# Minibinder design against a NADAR domain protein

The target is a NADAR domain-containing protein from the Rhizobium/Agrobacterium group, and the sequence used may be one domain of it. The binder is a 64-residue minibinder with three helices. All structures and binding effects described here are inferred by computation, not observed in experiments.

Target sequence: MADETEIRFYRASEKPFGAFSNLYRREIEFEGVLYQTSEHAYQAGKARKPEVRQWLMQAPSPALLAMAAHGLYYWDVAPGWSKTKFDRMRGVLWAKFTQHQDLKTLLLSTRDARLVECATVDNEVNRLWGEVNGIGKNMLGVLLMELRTRLREEGADWAPLAAAE

Starting binder: MVFSPEEILAGFRELLRAMRDGSSSVGDIFARLAPSAESPEADDRAEKIYDRFLRDNPGVVRDR

Backbone model:
């Protein structure tokens, strides 16, 4: 990434910051369950019925999972999802970046850069979680930057104590 | 076990019908699509198909 003030990412295959995508393959444990990706962990909370959740988790790739989850009818979506989804993503991202030292190090290496999910298709979902042509709420980036700050503060708390010893 | 764009879209249309009817085995539909190779190339292709799906099916996107 050449822009020190802003780091843009989208494809999970991009190096190194594709790892910030929810579609990046990295197993995480969340709420006692192992998930193939943070997208799987996130979308599992969306499915109201256990049988719908089970077959969503059988998707062979995170992109297929995301397509299926976007197609859920309202009666298959967990009650109150629009109010709980941000807290769930926050928790899922915390699990992802604390369970994998290489990912934690990568996130901290971005220092104070603005992190932006640069989606290619203009729709409400992509404008919520990222930006399209510079427009959107970039909530994935917001939560990643929030997580980065939290990890830095915890490291600072431990680092001064470790240095004193 | 490479999926073409047409195969993915056809499988997904079948999935939407099964979900709408509330009756068919959605897991069996995924199983027919499941043997994708776990490789960076296969995942990258799947992401591009996902973008195409979003572009071609704006009415399917729901509040996430």
């Amino acid at each position: 990434m050449a822009d020190e003030t802003e780091i843009r990412f989208y494809r999970a295959s991009e190096k190194p910051f594709g790892a910030f995508s929810n579609l990046y393959r990295r197993e995480i444990e969340f709420e006692g369950v192992l998930y193939q990706t943070s997208e799987h962990a996130y979308q599992a909370g969306k499915a109201r019925k256990p049988e719908v959740r089970q077959w969503l988790m059988q998707a062979p790739s995170p992109a297929l999972l995301a397509m299926a989850a976007h197609g859920l009818y309202y009666w298959d979506v967990a009650p109150g999802w629009s109010k709980t989804k941000f807290d769930r993503m926050r928790g899922v991202l915390w699990a992802k970046f604390t369970q994998h030292q290489d990912l934690k190090t990568l996130l901290l290496s971005t220092r104070d850069a603005r992190l932006v999910e640069c989606a290619t298709v203009d729709n409400e979902v992509n404008r919520l979680w990222g930006e399209v042509n510079g427009i959107g709420k970039n909530m994935l980036g917001v939560l990643l930057m929030e997580l980065r700050t939290r990890l830095r503060e915890e490291g600072a708390d431990w680092a001064p104590l470790a240095a004193a010893e | 076990m490479v999926f073409s764009p047409e195969e993915i879209l056809a499988g997904f249309r079948e999935l939407l019908r099964a979900m709408r009817d509330g009756s068919s085995s959605v897991g069996d539909i995924f199983a027919r699509l499941a043997p994708s190779a776990e490789s960076p190339e296969a995942d990258d292709r799947a992401e591009k198909i996902y973008d195409r799906f979003l572009r071609d099916n704006p009415g399917v996107v729901r509040d996430r």

The site spans a largely nonpolar, helical stretch of the target from Trp55 to Gly71 and nearby loops bearing Tyr10, Arg11, Arg25 and Val121. Substitutions are always in the binder, and each variant is built from and compared with the running best.

## 1. Arg20Phe + Glu38Ile + Asp44Ser + Asp51Tyr

These substitutions reduce predicted affinity for the target. Originally, binder Asp51 forms a salt bridge with target Arg11 and hydrogen bonds with Tyr10 and Thr120, while binder Arg20 and Asp44 hydrogen-bond to target Tyr73 and Ser13. The variant cannot be placed reliably. Removing so much charge may undo this polar network, though no single change can be blamed.

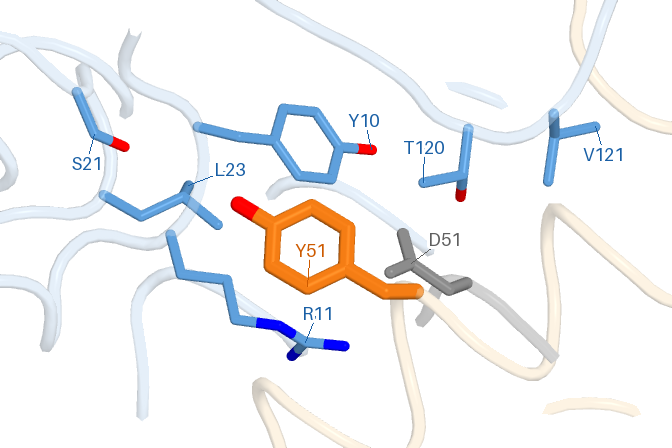
Asp51Tyr near target Tyr10, Arg11 and Thr120, with the old side chain gray, the new one orange and target residues blue. These views use one predicted model apiece and draw its polar contacts as dashes; the discussion ignores those that don't recur across predictions.

## 2. Arg62Ser

With Arg62Ser, the binder's predicted affinity holds steady. The arginine, in the binder's tail, only grazes target His70, Leu72 and Tyr73. Serine hydrogen-bonds to target Lys46 and the Ala69 backbone, but binder Asp51 loses its bond to target Thr120. Gains and losses may cancel, and the starting design stays.

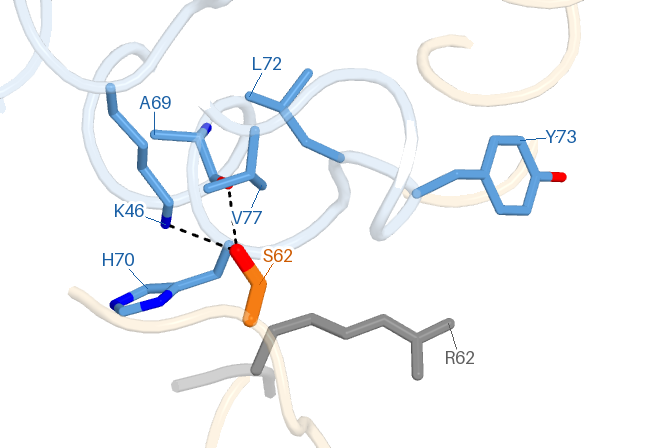
Arg62Ser with target Lys46, Ala69, His70 and Tyr73.

## 3. Leu33Phe + Asp44Pro + Arg62Lys

This combination likely makes the design a looser binder than the running best, and no dependable bound structure emerges. Binder Leu33 and Arg62 had only marginal contacts. Proline is a plausible culprit, since it removes the side chain that bonds to target Ser13 and can distort helix 3, but it is not tested alone.

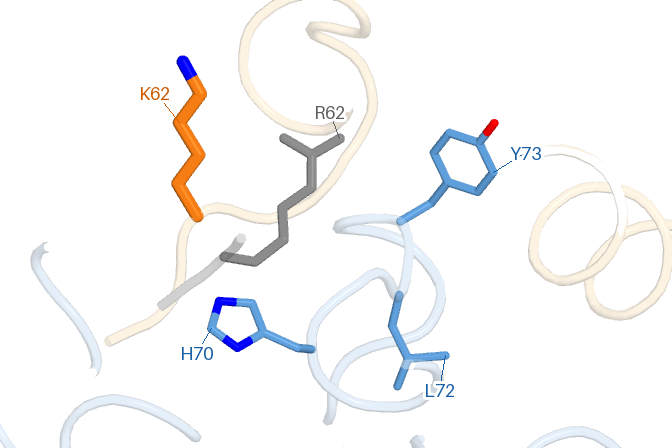
Arg62Lys beside target His70, Leu72 and Tyr73.

## 4. Met19Phe

The Met19Phe substitution is neutral with respect to predicted affinity. Methionine in helix 1 lies against target Trp55 and Leu72, whereas phenylalanine meets Val52 and Asp76. The ring appears to trade one patch for another, and it is not kept here.

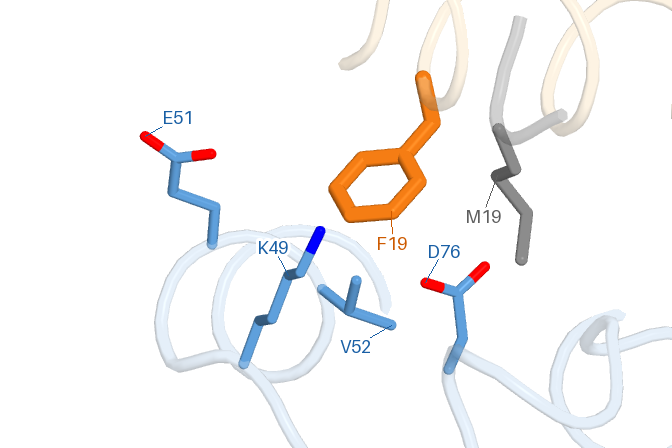
Met19Phe near target Val52 and Asp76, with the old binder laid onto the new pose.

## 5. Leu16Thr + Ala34Leu + Asp43Glu + Glu47Asp

When these substitutions are made, predicted affinity falls and the binder's placement becomes uncertain. Binder Leu16 and Ala34 had rested against target Gly71 and Pro60, while Asp43 and Glu47 paired with target Arg25 and Arg11. Both acids keep their charge but change length, which may misalign the salt bridges. The nonpolar contacts could suffer too.

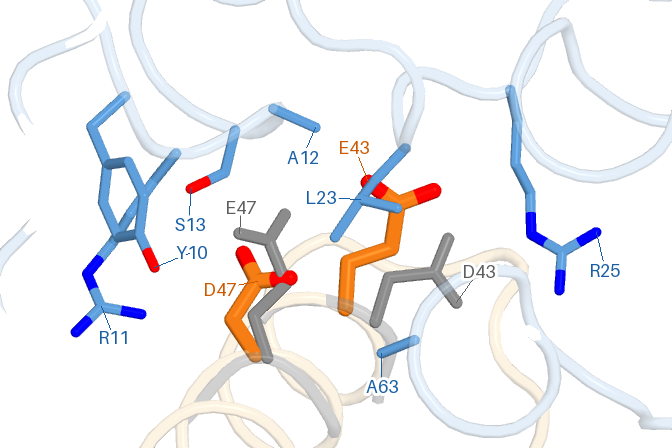
Glu47Asp and Asp43Glu with target Arg11, Ala12, Leu23 and Arg25.

## 6. Asp43Glu

Asp43Glu alone likely loosens binding relative to the running best. Aspartate, early in helix 3, lies against target Arg25 and forms a salt bridge with it. With glutamate there is no trustworthy model of the complex. Charge is unchanged, so the extra length or flexibility is the probable cost.

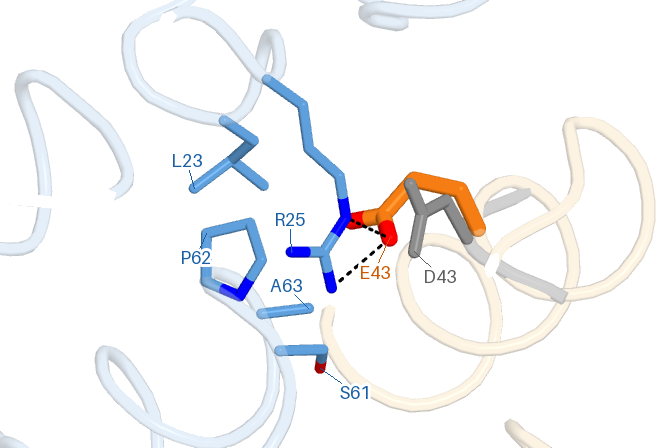
Asp43Glu near target Leu23, Arg25 and Ala63.

## 7. Lys48Arg + Tyr50Lys

These substitutions enhance predicted affinity for the target. Binder Tyr50 had covered target Ala66, Met67 and His70, hydrogen-bonding to the histidine. Lysine instead lays its chain along target Ala63 and Met67, and binder Leu54 also reaches Met67. Binder Arg48 sits near the like-charged target Arg11, so the contacts do not readily explain the gain. Both changes enter the running best.

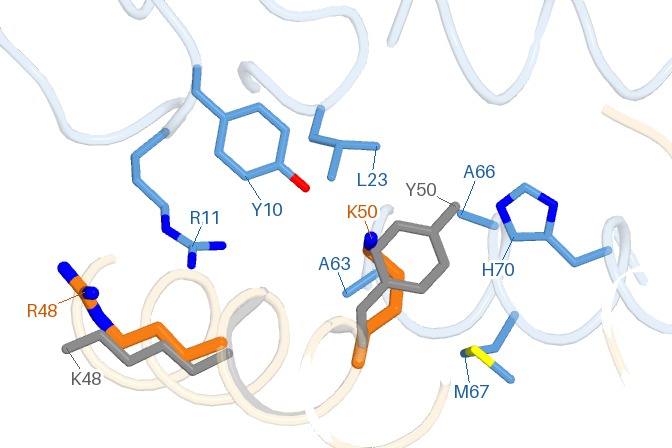
Tyr50Lys and Lys48Arg with target Arg11, Ala63, Met67 and His70.

## 8. Ala46Met

With Ala46Met, the binder's computed affinity rises. Alanine in helix 3 hardly reaches target Ser61 and Ala63, whereas methionine settles against Ala63 and Leu64. The longer, flexible side chain probably fills spare room over this nonpolar surface, outweighing hydrogen bonds lost from the binder's tail. Met46 is carried forward.

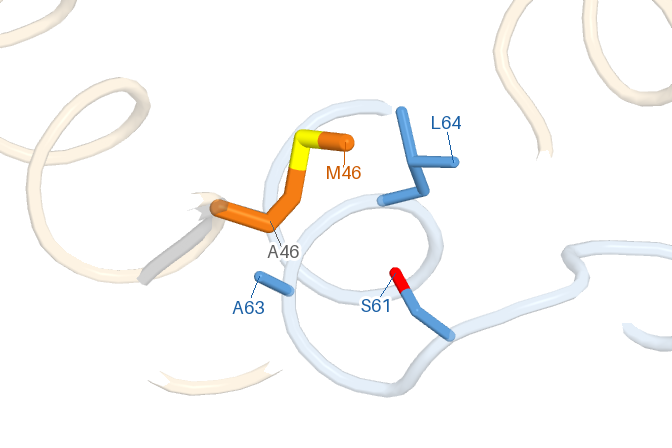
Ala46Met beside target Ser61, Ala63 and Leu64.

## 9. Met19Phe + Arg62Ser

Together, Met19Phe + Arg62Ser likely make a looser binder than the running best. Binder position 19 moves from target Leu72 to Val52 and Trp55. By now binder Arg62 hydrogen-bonds to target Tyr73, and serine exchanges that for bonds to Lys46 and the Ala69 backbone. Each change was neutral in the starting design, so their effect seems to depend on context. The pair is dropped.

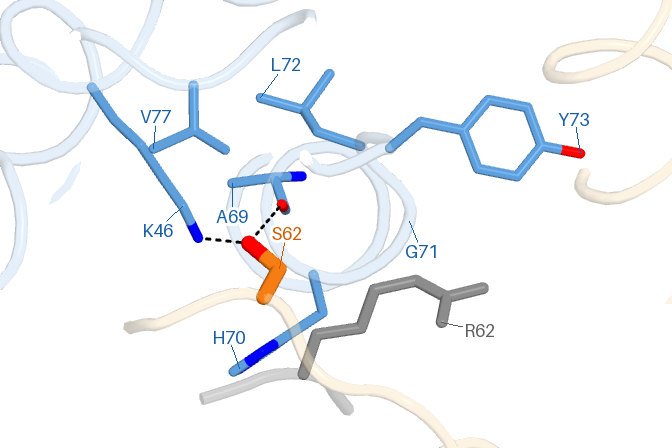
Arg62Ser with target Lys46, Ala69, His70 and Tyr73.

## 10. Leu15Ile + Phe30Ala + Asp43Lys + Arg55His

These substitutions greatly reduce predicted affinity, leaving no credible docking arrangement. Binder Phe30 had covered target Gln58, Ala59, Pro60, Leu64 and Ala68, a surface too broad for alanine. Binder Lys43 puts positive charge where aspartate paired with target Arg25. Either could be costly, and the contacts of binder Leu15 with target Ala68 and binder Arg55 with target Val121 may also suffer.

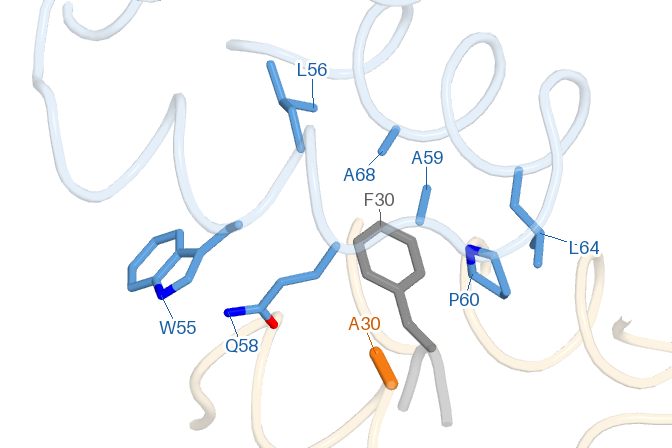
Phe30Ala near target Gln58, Pro60, Leu64 and Ala68, with the variant laid onto the earlier design's pose.

## 11. Met19Phe + Phe30Tyr + Arg62Ser + Arg64Phe

With this set of changes, predicted affinity rises. Binder Tyr30 keeps a ring against target Gln58, Ala59 and Pro60 and adds a hydrogen bond to the Trp55 backbone. Binder Phe19 spans target Val52, Trp55 and Leu72, while Ser62 has no stable partner. Binder position 64 trades a backbone hydrogen bond with target Lys85 for one with Tyr42, and its ring meets Val125.

Only Phe30Tyr + Arg64Phe separate this from variant 9, so that pair makes the difference, though their shares are unknown. All four substitutions are kept.

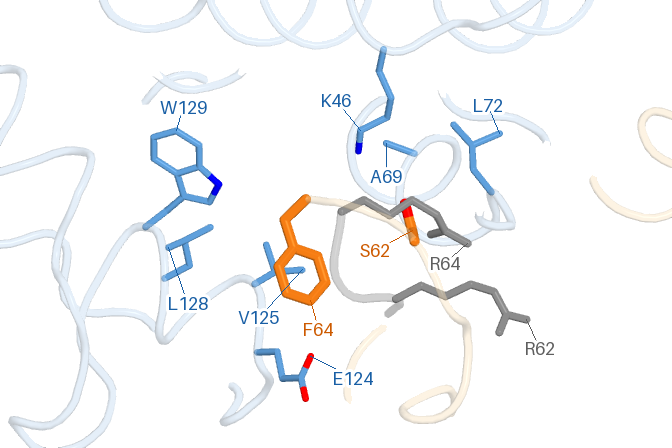
Arg64Phe and Arg62Ser with target Lys46, Ala69, Val125 and Leu128.

## 12. Phe12Val + Gly22Gln + Leu54Tyr

This combination likely makes the design a tighter binder than the running best. Binder Leu54 simply touched target His70, whereas tyrosine hydrogen-bonds to it and extends to Val121, Asn123 and Asn126. Binder Val12 retains only target Met67 from the phenylalanine's broad footprint, and Gln22 brushes target Lys49, Glu51 and Trp55. The smaller valine may let helix 1 reseat, since binder Leu16 and Phe19 now reach target Ala68. All three are carried forward.

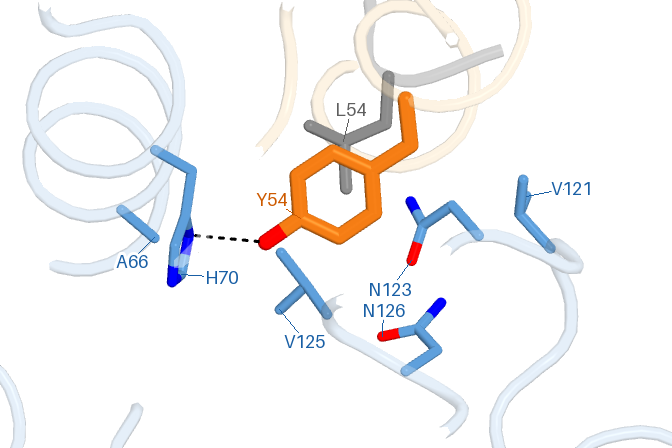
Leu54Tyr with target His70, Val121, Asn123 and Asn126.

## 13. Phe19Met + Gln22Gly + Tyr30Trp + Lys50Tyr

These substitutions sharply reduce predicted affinity. Binder Met19 loses the ring's contacts with target Ala68 and Leu72, and Gly22 no longer nears target Lys49. Binder Trp30 keeps the hydrogen bond to the target Trp55 backbone but stops packing against that residue. Binder Tyr50 regains a bond to target His70 while giving up the lysine's bond to Tyr10. Poorer coverage around target Trp55 may contribute, but the contacts do not explain so large a drop, and the set is discarded.

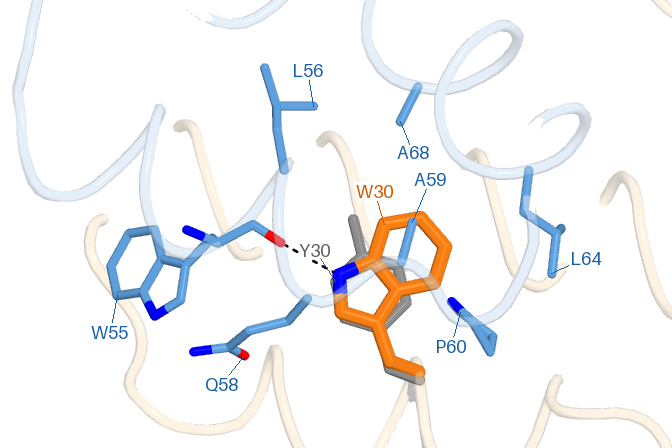
Tyr30Trp with target Trp55, Gln58, Pro60 and Leu64.

## 14. Leu16Val + Ser24Pro + Ser36Ala + Val60Leu

After these substitutions, modelled affinity rises. Binder Val16 keeps target Gly71 but releases Ala68, and Leu60 only skims target Gly71, which valine had contacted. Binder Pro24 just reaches target Trp55, and position 36 still has no steady partner. The benefit may be indirect: proline can stabilize the start of helix 2, and binder Arg20 gains a hydrogen bond to the target Gly71 backbone. This becomes the running best.

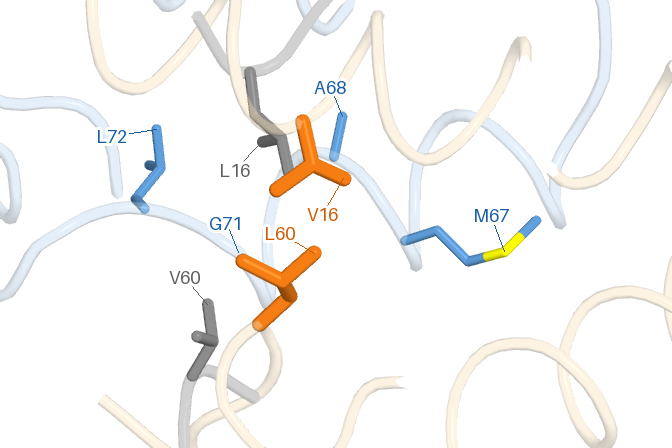
Leu16Val and Val60Leu near target Ala68, Gly71 and Leu72.

## 15. Leu60Thr + Phe64Tyr

Leu60Thr + Phe64Tyr likely leave binding neither tighter nor looser. Binder position 60 remains at the fringe of target His70 and Gly71. Like the phenylalanine, binder Tyr64 lies against target Tyr74 and Val77, but it hydrogen-bonds to the Leu72 and Tyr74 backbones in place of Lys46. The tail seems to swap partners without net benefit, and neither change is kept.

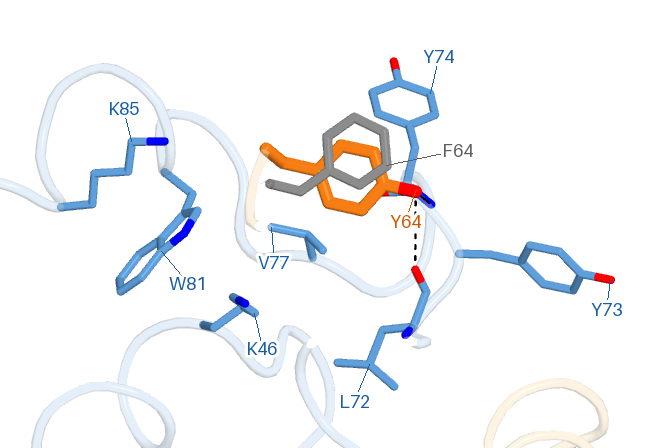
Phe64Tyr with target Lys46, Leu72, Tyr74 and Val77.

## 16. Phe19Tyr

The Phe19Tyr substitution is predicted to be neutral for affinity. Both rings contact target Val52, Trp55, Leu56, Ala68 and Leu72, and tyrosine adds hydrogen bonds to the Trp55 and Leu56 backbones. Those bonds may only repay the cost of taking the hydroxyl out of water. Phenylalanine stays.

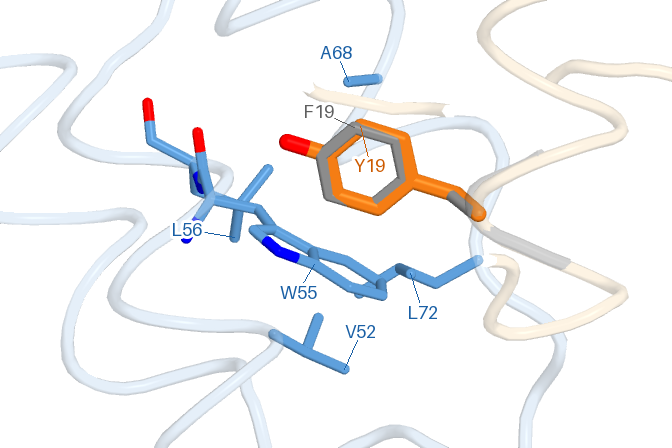
Phe19Tyr among target Val52, Trp55, Leu56, Ala68 and Leu72.

## 17. Gln22Arg + Pro24Ala + Asp43Glu + Lys50Arg

With these substitutions, predicted affinity falls steeply. Binder Gln22 had hydrogen-bonded to both target Lys49 and Asp76, whereas arginine pairs with Asp76 but brings like charge to Lys49. Binder Arg50 bonds to target Tyr10 yet approaches the positive Arg11, and Ala24 remains marginal at target Trp55. Binder Glu43 keeps the salt bridge to target Arg25 but loses the close packing, in keeping with variant 6. Repulsion and poorer fit may both contribute, and the set is not kept.

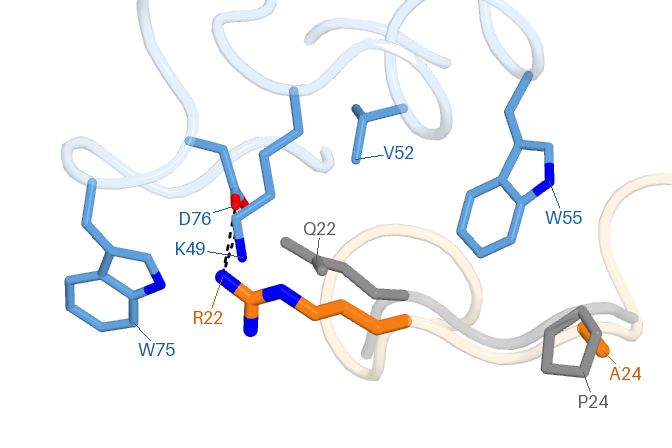
Gln22Arg and Pro24Ala near target Lys49, Trp55 and Asp76.

## The final design

Variant 14 is the best overall. Its interface is modelled with confidence, and it is predicted to bind far better than the starting design.

Final binder: MVFSPEEILAGVRELVRAFRDQSPSVGDIYARLAPAAESPEADDRMERIKDRFYRDNPGLVSDF

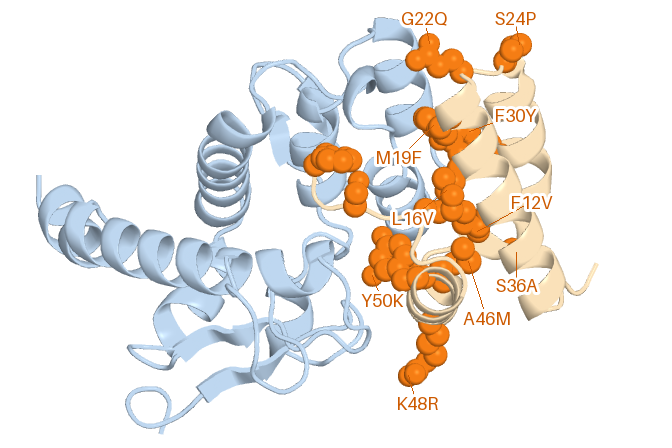
The final complex, with the target pale blue, the binder pale orange and side chains that differ from the start as orange spheres.

## What this target wants from a binder

The predictions favor nonpolar coverage of the target's helical face. Binder position 19 takes phenylalanine or tyrosine against target Val52, Trp55 and Leu72, and binder Tyr30 combines packing near target Pro60 with a hydrogen bond to the Trp55 backbone. Methionine at binder position 46, over target Leu64, is the one gain traced to a single substitution. Binder Val12, Lys50, Phe53 and Tyr54 gather around target Met67.

On the polar side, the favored designs keep binder Asp43 against target Arg25, and Glu47 and Asp51 beside target Arg11. Neutral glutamine at binder position 22 suits the oppositely charged target Lys49 and Asp76. The binder's tail shifts between models, and its extra hydrogen bonds do not reliably improve predicted affinity.

The clearest thing to avoid is lengthening binder Asp43, even with its charge intact. On evidence from combined changes only, the predictions also disfavor altering the other helix 3 acids that meet the target, alanine or tryptophan at binder position 30, and arginine at binder positions 22 and 50.